The binder covers a mostly helical surface of MraZ, a transcriptional regulator from Pseudomonadota. Leucine, isoleucine, valine and methionine side chains lie there among polar and charged ones, and an adjoining loop presents a threonine and a pair of aspartates. The binder is a 67-residue miniprotein with three helices.

Target sequence: MIFLSTYENKIDAKGRVSVPASFRAVLEAQQQPLIITRSLTDDCLQGQGAQRMNQIVNVLDTMDSLSPEVQMLQAMLANAQEMKPDSEGRIMLPEDFLNFAELSTTVMFVGVGRLFEMWNPDTYRARAEAQRQHARTNGLPPLILNPSSNGGEMT

Starting binder sequence: SDSTSEGVYAGTRQDRRDRMRRFIAMMVEQSGSDEEAERFLAILELLGVDAQFIRDAAAEYRRRAAQ

The two are predicted to dock like this:
Amino acid sequence: MIFLSTYENKIDAKGRVSVPASFRAVLEAQQQPLIITRSLTDDCLQGQGAQRMNQIVNVLDTMDSLSPEVQMLQAMLANAQEMKPDSEGRIMLPEDFLNFAELSTTVMFVGVGRLFEMWNPDTYRARAEAQRQHARTNGLPPLILNPSSNGGEMT
Amino acid sequence: SDSTSEGVYAGTRQDRRDRMRRFIAMMVEQSGSDEEAERFLAILELLGVDAQFIRDAAAEYRRRAAQ
Repeated sequence: MIFLSTYENKIDAKGRVSVPASFRAVLEAQQQPLIITRSLTDDCLQGQGAQRMNQIVNVLDTMDSLSPEVQMLQAMLANAQEMKPDSEGRIMLPEDFLNFAELSTTVMFVGVGRLFEMWNPDTYRARAEAQRQHARTNGLPPLILNPSSNGGEMT
Repeated sequence: SDSTSEGVYAGTRQDRRDRMRRFIAMMVEQSGSDEEAERFLAILELLGVDAQFIRDAAAEYRRRAAQ
């Protein structure tokens, strides 16, 4: 099973938010705790099963423990947080995670296969709109199997 | 000790992406083979770094190093 689809859920006054039932089903089928991290490359949070973190530890055990690479990866692991959904499927997001992703009233959960992302909905939609505007400005033609000289391509 | 872990998340989105590009470049430069580099870069994908971002950053470094 993999993380699919997009959901919007409200954050309550205590910073709790329901994890989508389908995402909880993925974690339960894998019998894995949920791990939440901050994204290294985007303004979102990421959620995944703990087994992926164990794979990182296993690879680290084969590396020189004094290397800068190992130290950076260990720092990333130290910032990961295990979250246990309550009986109603809710997790409590720490204030620094809420501030990092600018989450206040609503979280957009986005399944992207092996993990899911948690976004401020306005941030996510603004990025999607900017991508659409860029495509329109560049005048991309419809995709065809044998494109002409107009710059569209399928390959 | 813990200040390093906070530093990897510090700054704007662009700062974090630039830092990750520099980190990927360092990993490729210090690897003894392409196979060793690819193994290490796969760890970043497990940490949730986008696979295309990793490939683009590694390719950019390799192009510059070949000049």

All structures and binding outcomes here are computed, and none has been measured. Each variant is built on, and compared with, the best design so far, called the template.

Is the R17Q, M20E variant expected to keep, gain or lose binding? It is likely to lose binding, so the template stays. In binder helix 1, Arg17 hydrogen-bonds to the backbone of target Thr41 and forms a salt bridge with Asp42. Gln17 trades these for a hydrogen bond to target Asp43. Binder Met20 rests against target Leu40 and Thr41, whereas Glu20 only grazes Leu40, and the binder shifts. Removing a positive charge and adding a negative one probably suits this acidic loop poorly.

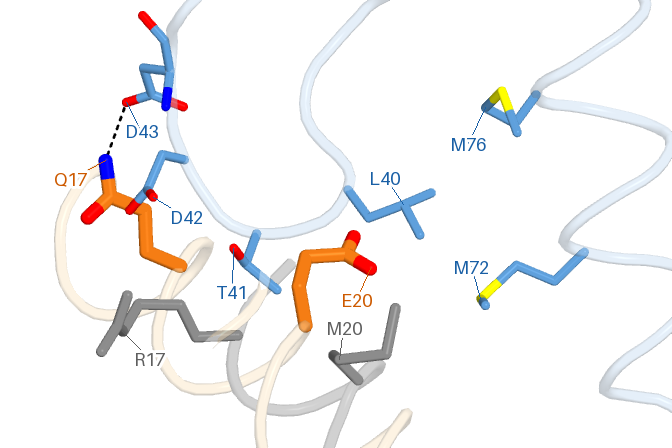
R17Q and M20E near target Leu40, Thr41, Asp42 and Asp43, with old side chains gray, new ones orange and target residues blue. Each close-up shows one of several predicted models, with close polar atoms joined by dashes; a bond that most other predictions lack is treated as absent in the text.

What is the expected binding outcome of R13L with L46K? Probably diminished binding. In binder helix 1, Leu13 stays against the target's acidic loop but cannot make arginine's salt bridge to Asp42. In helix 2, Lys46 gives up leucine's contacts with target Gln55 and Ile56. It gains a backbone hydrogen bond to target Gln48 but lies against Arg52, where like charges may repel. Either edit could be responsible.

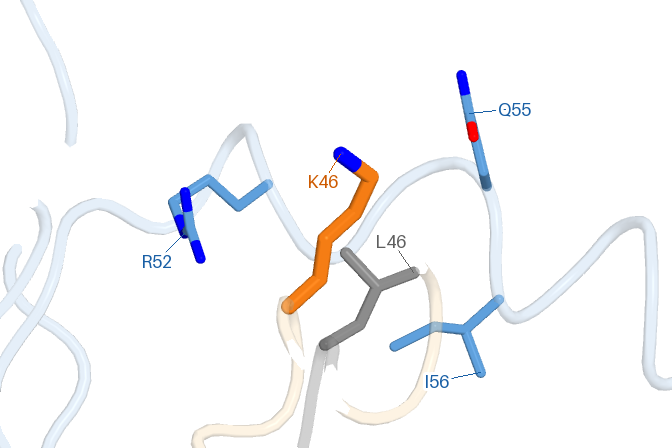
L46K beside target Arg52, Gln55 and Ile56.

Would Y9D with R17Y be a step backward for this binder? Yes, predicted binding worsens. Tyr9, in the binder's opening loop, lies against target Arg38, Leu40 and Asn79, while the short, charged Asp9 finds no lasting partner. Binder Tyr17 touches target Asp42 but loses the salt bridge and the hydrogen bond to Thr41. The binder adopts a different pose, suggesting that one or both original residues help position it.

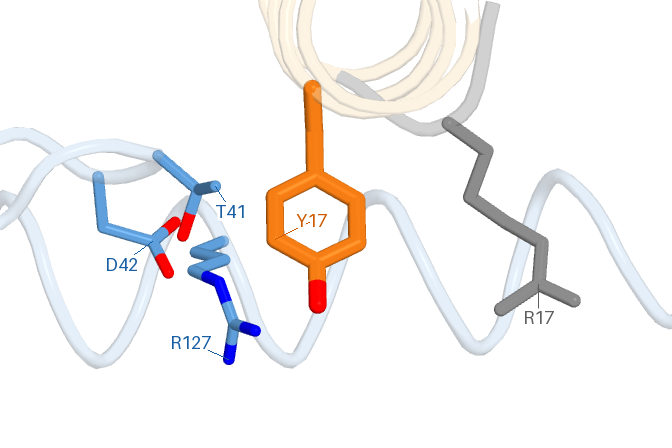
R17Y near target Thr41, Asp42 and Arg127, with the old binder laid onto the new pose.

Claim: the R16V, L46Q variant is expected to bind better than the template. Agree or disagree? Disagree; it is predicted to bind far worse. Arg16, in binder helix 1, pairs with target Asp43, hydrogen-bonds to the Asp42 backbone and leans on Phe100. Valine's side chain can make neither polar bond, and binder Gln46 puts an amide where leucine meets target Ile56. The variant cannot be placed reliably, so this reasoning rests on the old contacts alone.

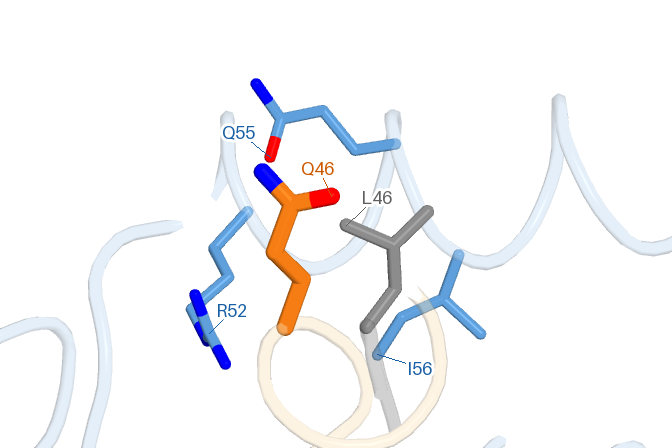
L46Q with target Arg52, Gln55 and Ile56.

Judge the R17K, L46Y variant: does predicted binding drop? Yes, it drops sharply. Binder Lys17 keeps the positive charge and touches target Thr41, yet loses both the backbone hydrogen bond and the bridge to Asp42. Arginine's broad guanidinium group may matter beyond its charge. Binder Tyr46 still meets target Gln55 and makes a backbone hydrogen bond to Arg52, but target Ile56 loses touch with binder positions 43 and 46, perhaps because the ring fits badly.

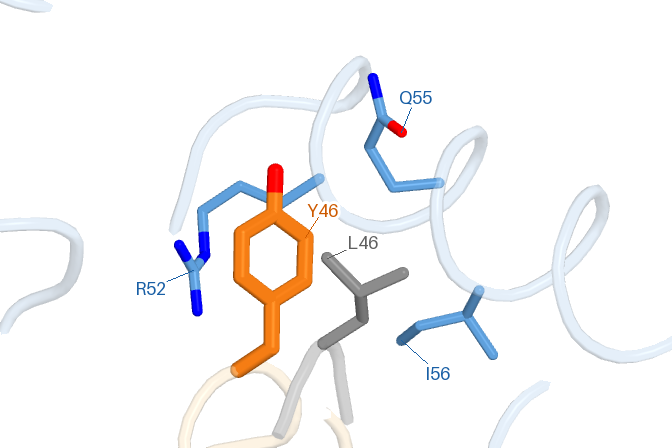
L46Y beside target Arg52, Gln55 and Ile56.

Should we expect the R16S, E45H variant to keep, gain or lose binding? It is likely to lose a great deal. Serine is uncharged and much shorter than binder Arg16, which reaches target Asp43 and Phe100. Glu45, in binder helix 2, bonds to target Arg52 through its backbone, as histidine could in principle do too. That casts suspicion on R16S, but the edits are not separated and no dependable structure emerges.

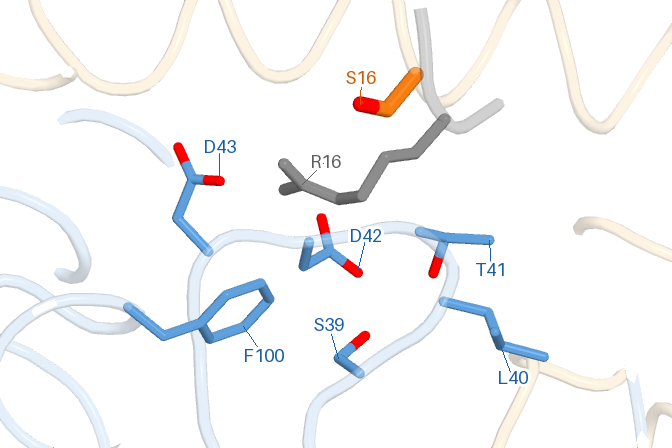
R16S with the target loop from Ser39 to Asp43 and Phe100.

What should R13K together with R16Y do to binding? Probably diminish it greatly. In the template, these binder arginines pair with target Asp42 and Asp43, respectively. Lysine preserves the charge at position 13, while tyrosine puts a neutral ring at 16. A weaker hold on the acidic loop is a plausible cause, though the modelled placement is too uncertain to reveal new contacts.

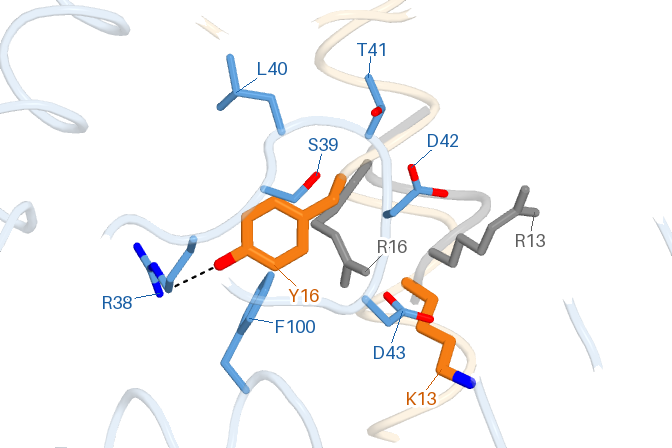
R13K and R16Y near target Thr41, Asp42, Asp43 and Phe100.

Would V8M with R16K set this binder back? Yes, predicted binding worsens severely. Val8, in the binder's opening loop, nestles against target Leu40 and Met72, but the longer Met8 makes no stable contact. Binder Lys16 retains the bridge to target Asp43 while losing the Asp42 backbone and Phe100. The pose shifts, adding some helix 2 contacts but pulling binder Tyr9 from its partners. Keeping the charge is not enough in this pairing.

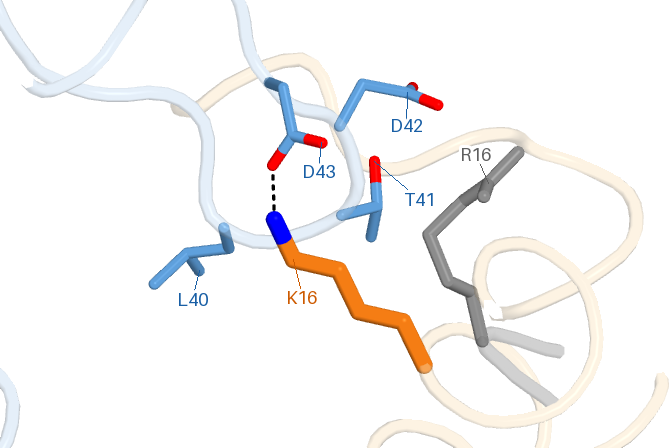
R16K near target Leu40 to Asp43, with the old binder laid onto the new pose.

Claim: R13N with F40N improves on the template. Agree or disagree? Disagree; modelled binding is worse. Binder Asn13 touches target Asp43 but has no salt bridge to Asp42. In binder helix 2, Phe40 lies against target Met63, a contact that the small, polar Asn40 does not replace. Binder Ile43 and Leu46 also part from target Ile56, and binder Arg16 loses its hydrogen bond to the target backbone, so the cost may be spread across the interface.

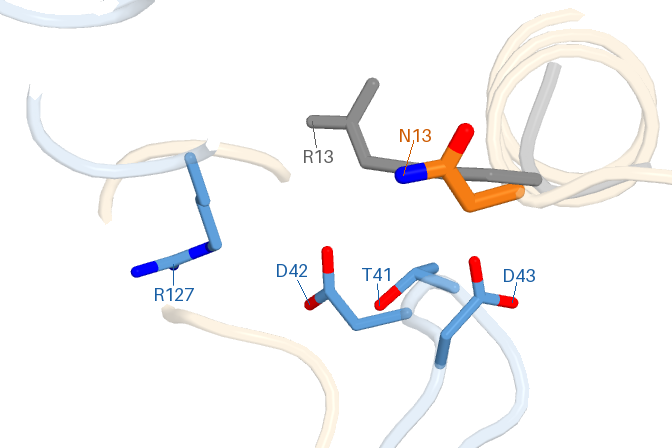
R13N with target Thr41, Asp42, Asp43 and Arg127.

Judge the R13V, I43V variant: does computed binding drop? No, it holds about steady, and the template is unchanged. Binder Val13 stays against target Asp42 and Asp43 without a salt bridge. That bridge thus appears dispensable, perhaps because binder Arg13 also sits near the like charge of target Arg127. In binder helix 2, the smaller Val43 lets go of target Ile56 but preserves the hydrophobic contacts with Val59 and Leu73.

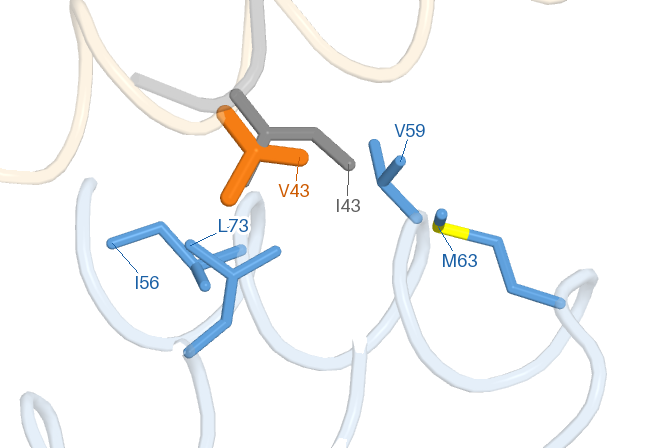
I43V among target Ile56, Val59, Met63 and Leu73.

Is F23Y with L47W expected to keep, gain or lose binding? It is likely to keep it, and neither edit is carried forward. In binder helix 1, Tyr23 meets target Glu69 and Met72 just as phenylalanine does. At the end of helix 2, Trp47 keeps leucine's contacts with target Ile56 and Met76, adds Thr37, Leu40, Met53 and Leu77, and hydrogen-bonds to the Arg38 backbone. Binder Glu45 loses its bond to target Arg52, but the contacts do not really explain why the wider footprint brings no gain.

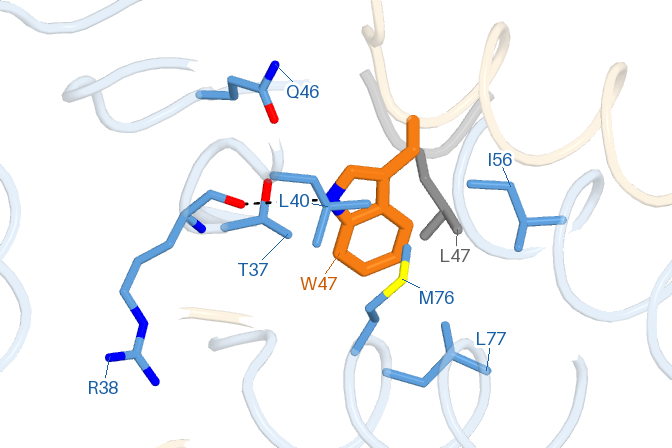
L47W among target Thr37, Arg38, Leu40, Ile56, Met76 and Leu77.

What is the expected binding outcome of S5P with F40R? Probably improved binding, and this variant becomes the template. Binder Arg40 exchanges phenylalanine's contact with target Met63 for a salt bridge to Glu69. In the binder's opening loop, Pro5 only brushes target Asn79, to which serine hydrogen-bonds. Binder Leu47 also reaches target Leu73. The new charge pair may supply the gain, or proline may usefully stiffen the loop; neither edit is tested alone.

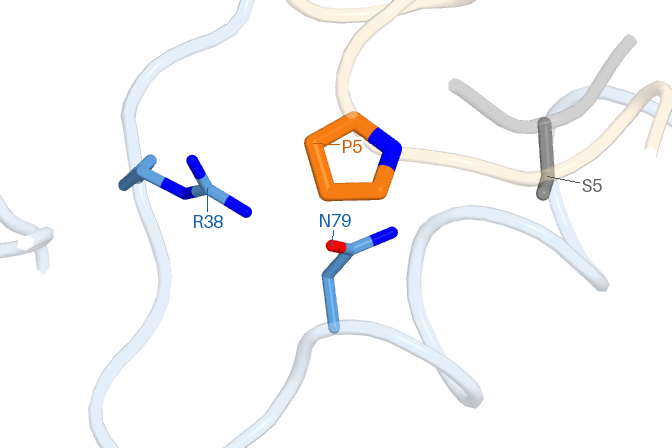
S5P near target Arg38 and Asn79, with the old binder laid onto the new pose.

Would F23V with L47A be a step backward? No, it is a predicted step forward, and both edits join the template. Binder Val23 keeps target Glu69 and Met72 but gives up Pro68. Binder Ala47 touches only target Met76, where the template's leucine also reaches Leu40, Met72 and Leu73. Meanwhile binder Tyr9 gains a hydrogen bond to the backbone of target Arg38, and binder Ile43 meets target Leu60. Smaller side chains may let their neighbours settle better, since the edited residues' own contacts do not explain the gain.

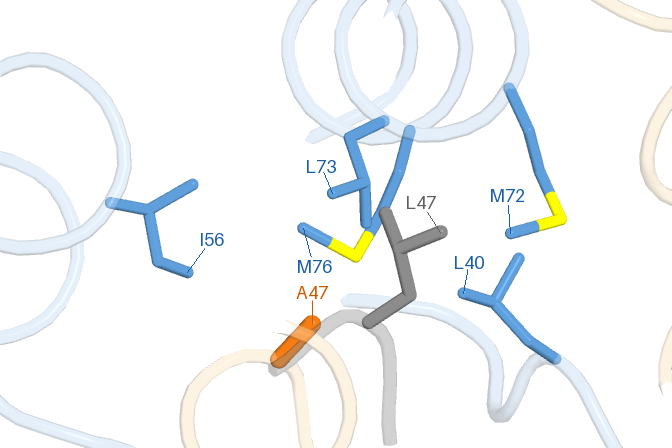
L47A among target Leu40, Ile56, Met72, Leu73 and Met76.

Claim: the S3L, M27V variant is expected to be a better binder than the template. Agree or disagree? Agree, it is predicted to bind better, and it becomes the template. Ser3, in the binder's opening loop, has no lasting contact, whereas Leu3 lies across target Pro68, Gln71 and Met72. In binder helix 1, Val27 touches target Glu69 as methionine does. Covering more nonpolar surface with leucine is an appealing explanation, although the valine may contribute too.

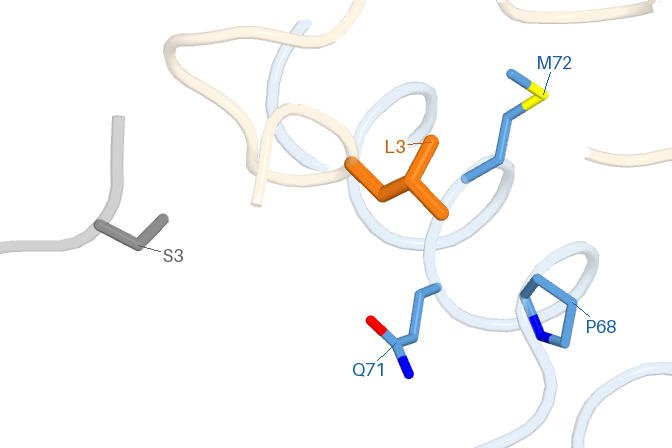
S3L against target Pro68, Gln71 and Met72, with the old binder laid onto the new pose.

Judge the I43V, D50S variant: does modelled binding drop? No, it stays about level, and the edits are not kept. Binder Val43 loses target Ile56 and Glu69, retains Val59, Met63 and Leu73, and picks up Leu60. Binder position 50, in a loop, makes no persistent contact as either aspartate or serine. The hydrophobic patch again seems to accept either branched side chain at position 43.

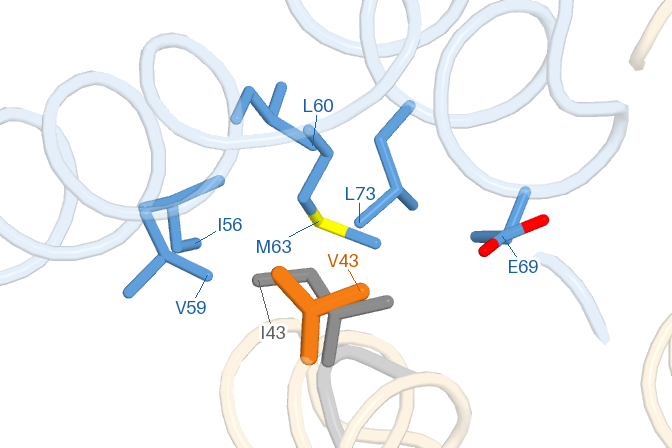
I43V with target Ile56, Val59, Leu60, Met63, Glu69 and Leu73.

Should the R16F, R17N variant keep, gain or lose binding? It is likely to lose heavily. Binder Phe16 preserves the contact with target Phe100 but cannot pair with Asp43. Binder Asn17 scarcely reaches target Thr41 and lacks arginine's bonds to that residue and Asp42. Binder Arg13 switches its salt bridge from target Asp42 to Asp43, which apparently cannot make up for the missing arginines.

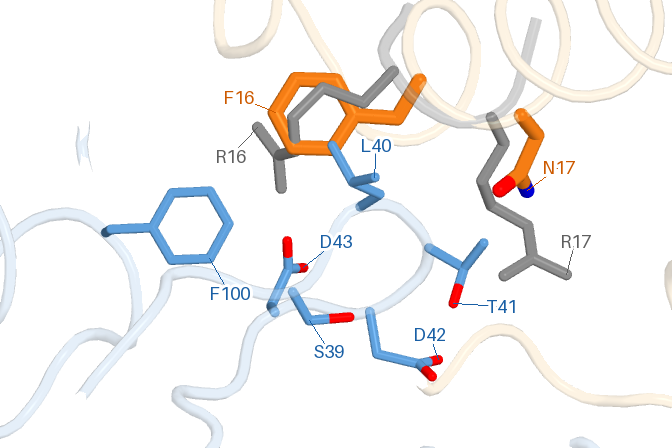
R16F and R17N beside target Thr41, Asp42, Asp43 and Phe100.

What binding outcome is expected from R16F with M20N? Probably much diminished binding. Binder Phe16 rests on target Leu40 and Phe100, again without the Asp43 bridge. Binder Asn20 keeps target Met72 and hydrogen-bonds to the Leu40 backbone, but forfeits methionine's packing against Leu40 and Thr41. The binder shifts and its Leu3 leaves the target, so changes at the acidic loop seem to unsettle other parts of the interface.

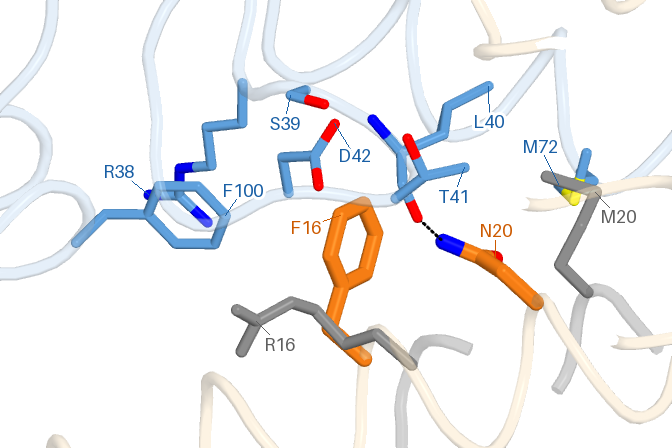
R16F and M20N near target Leu40, Thr41, Met72 and Phe100.

The best design overall carries S3L, S5P, F23V, M27V, F40R and L47A, and is predicted to bind far better than the start.

Its sequence is: SDLTPEGVYAGTRQDRRDRMRRVIAMVVEQSGSDEEAERRLAILELAGVDAQFIRDAAAEYRRRAAQ

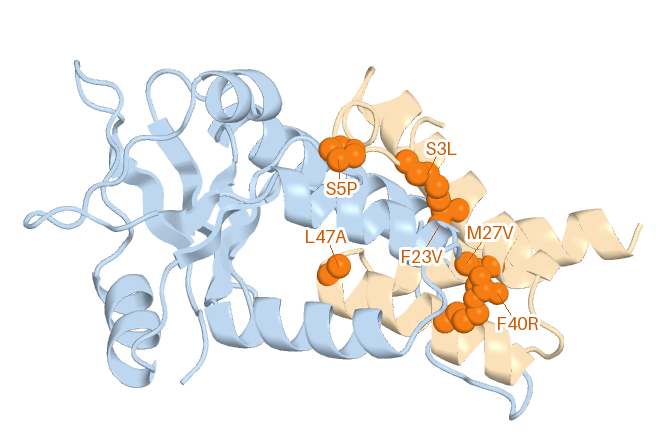
The whole final complex, with the target pale blue, the binder pale orange and side chains that differ from the start as orange spheres.

Against this surface, the predictions favor arginines at binder positions 16 and 17, where they engage both the aspartates and the backbone of the target loop from Thr41 to Asp43. Every variant replacing Arg16 fares far worse, and every one replacing Arg17 fares worse or far worse, lysine included. Position 13 seems less demanding. Because all edits come in pairs, these assignments, and those that follow, are inferences.

Around that anchor, the predictions favor nonpolar packing: binder Tyr9 and Met20 against target Leu40, binder Leu3 and Val8 against target Met72, binder Leu46 against target Ile56, and isoleucine or valine at binder position 43 against target Val59 and Leu73. They also favor binder Arg40, facing target Glu69, together with proline at binder position 5, and compact side chains at 23, 27 and 47, with no sign that extra bulk at 23 and 47 helps. What they argue against is replacing the anchoring arginines, putting charged or polar side chains in place of binder Tyr9, Met20 or Leu46, and assuming that more contact always improves predicted binding.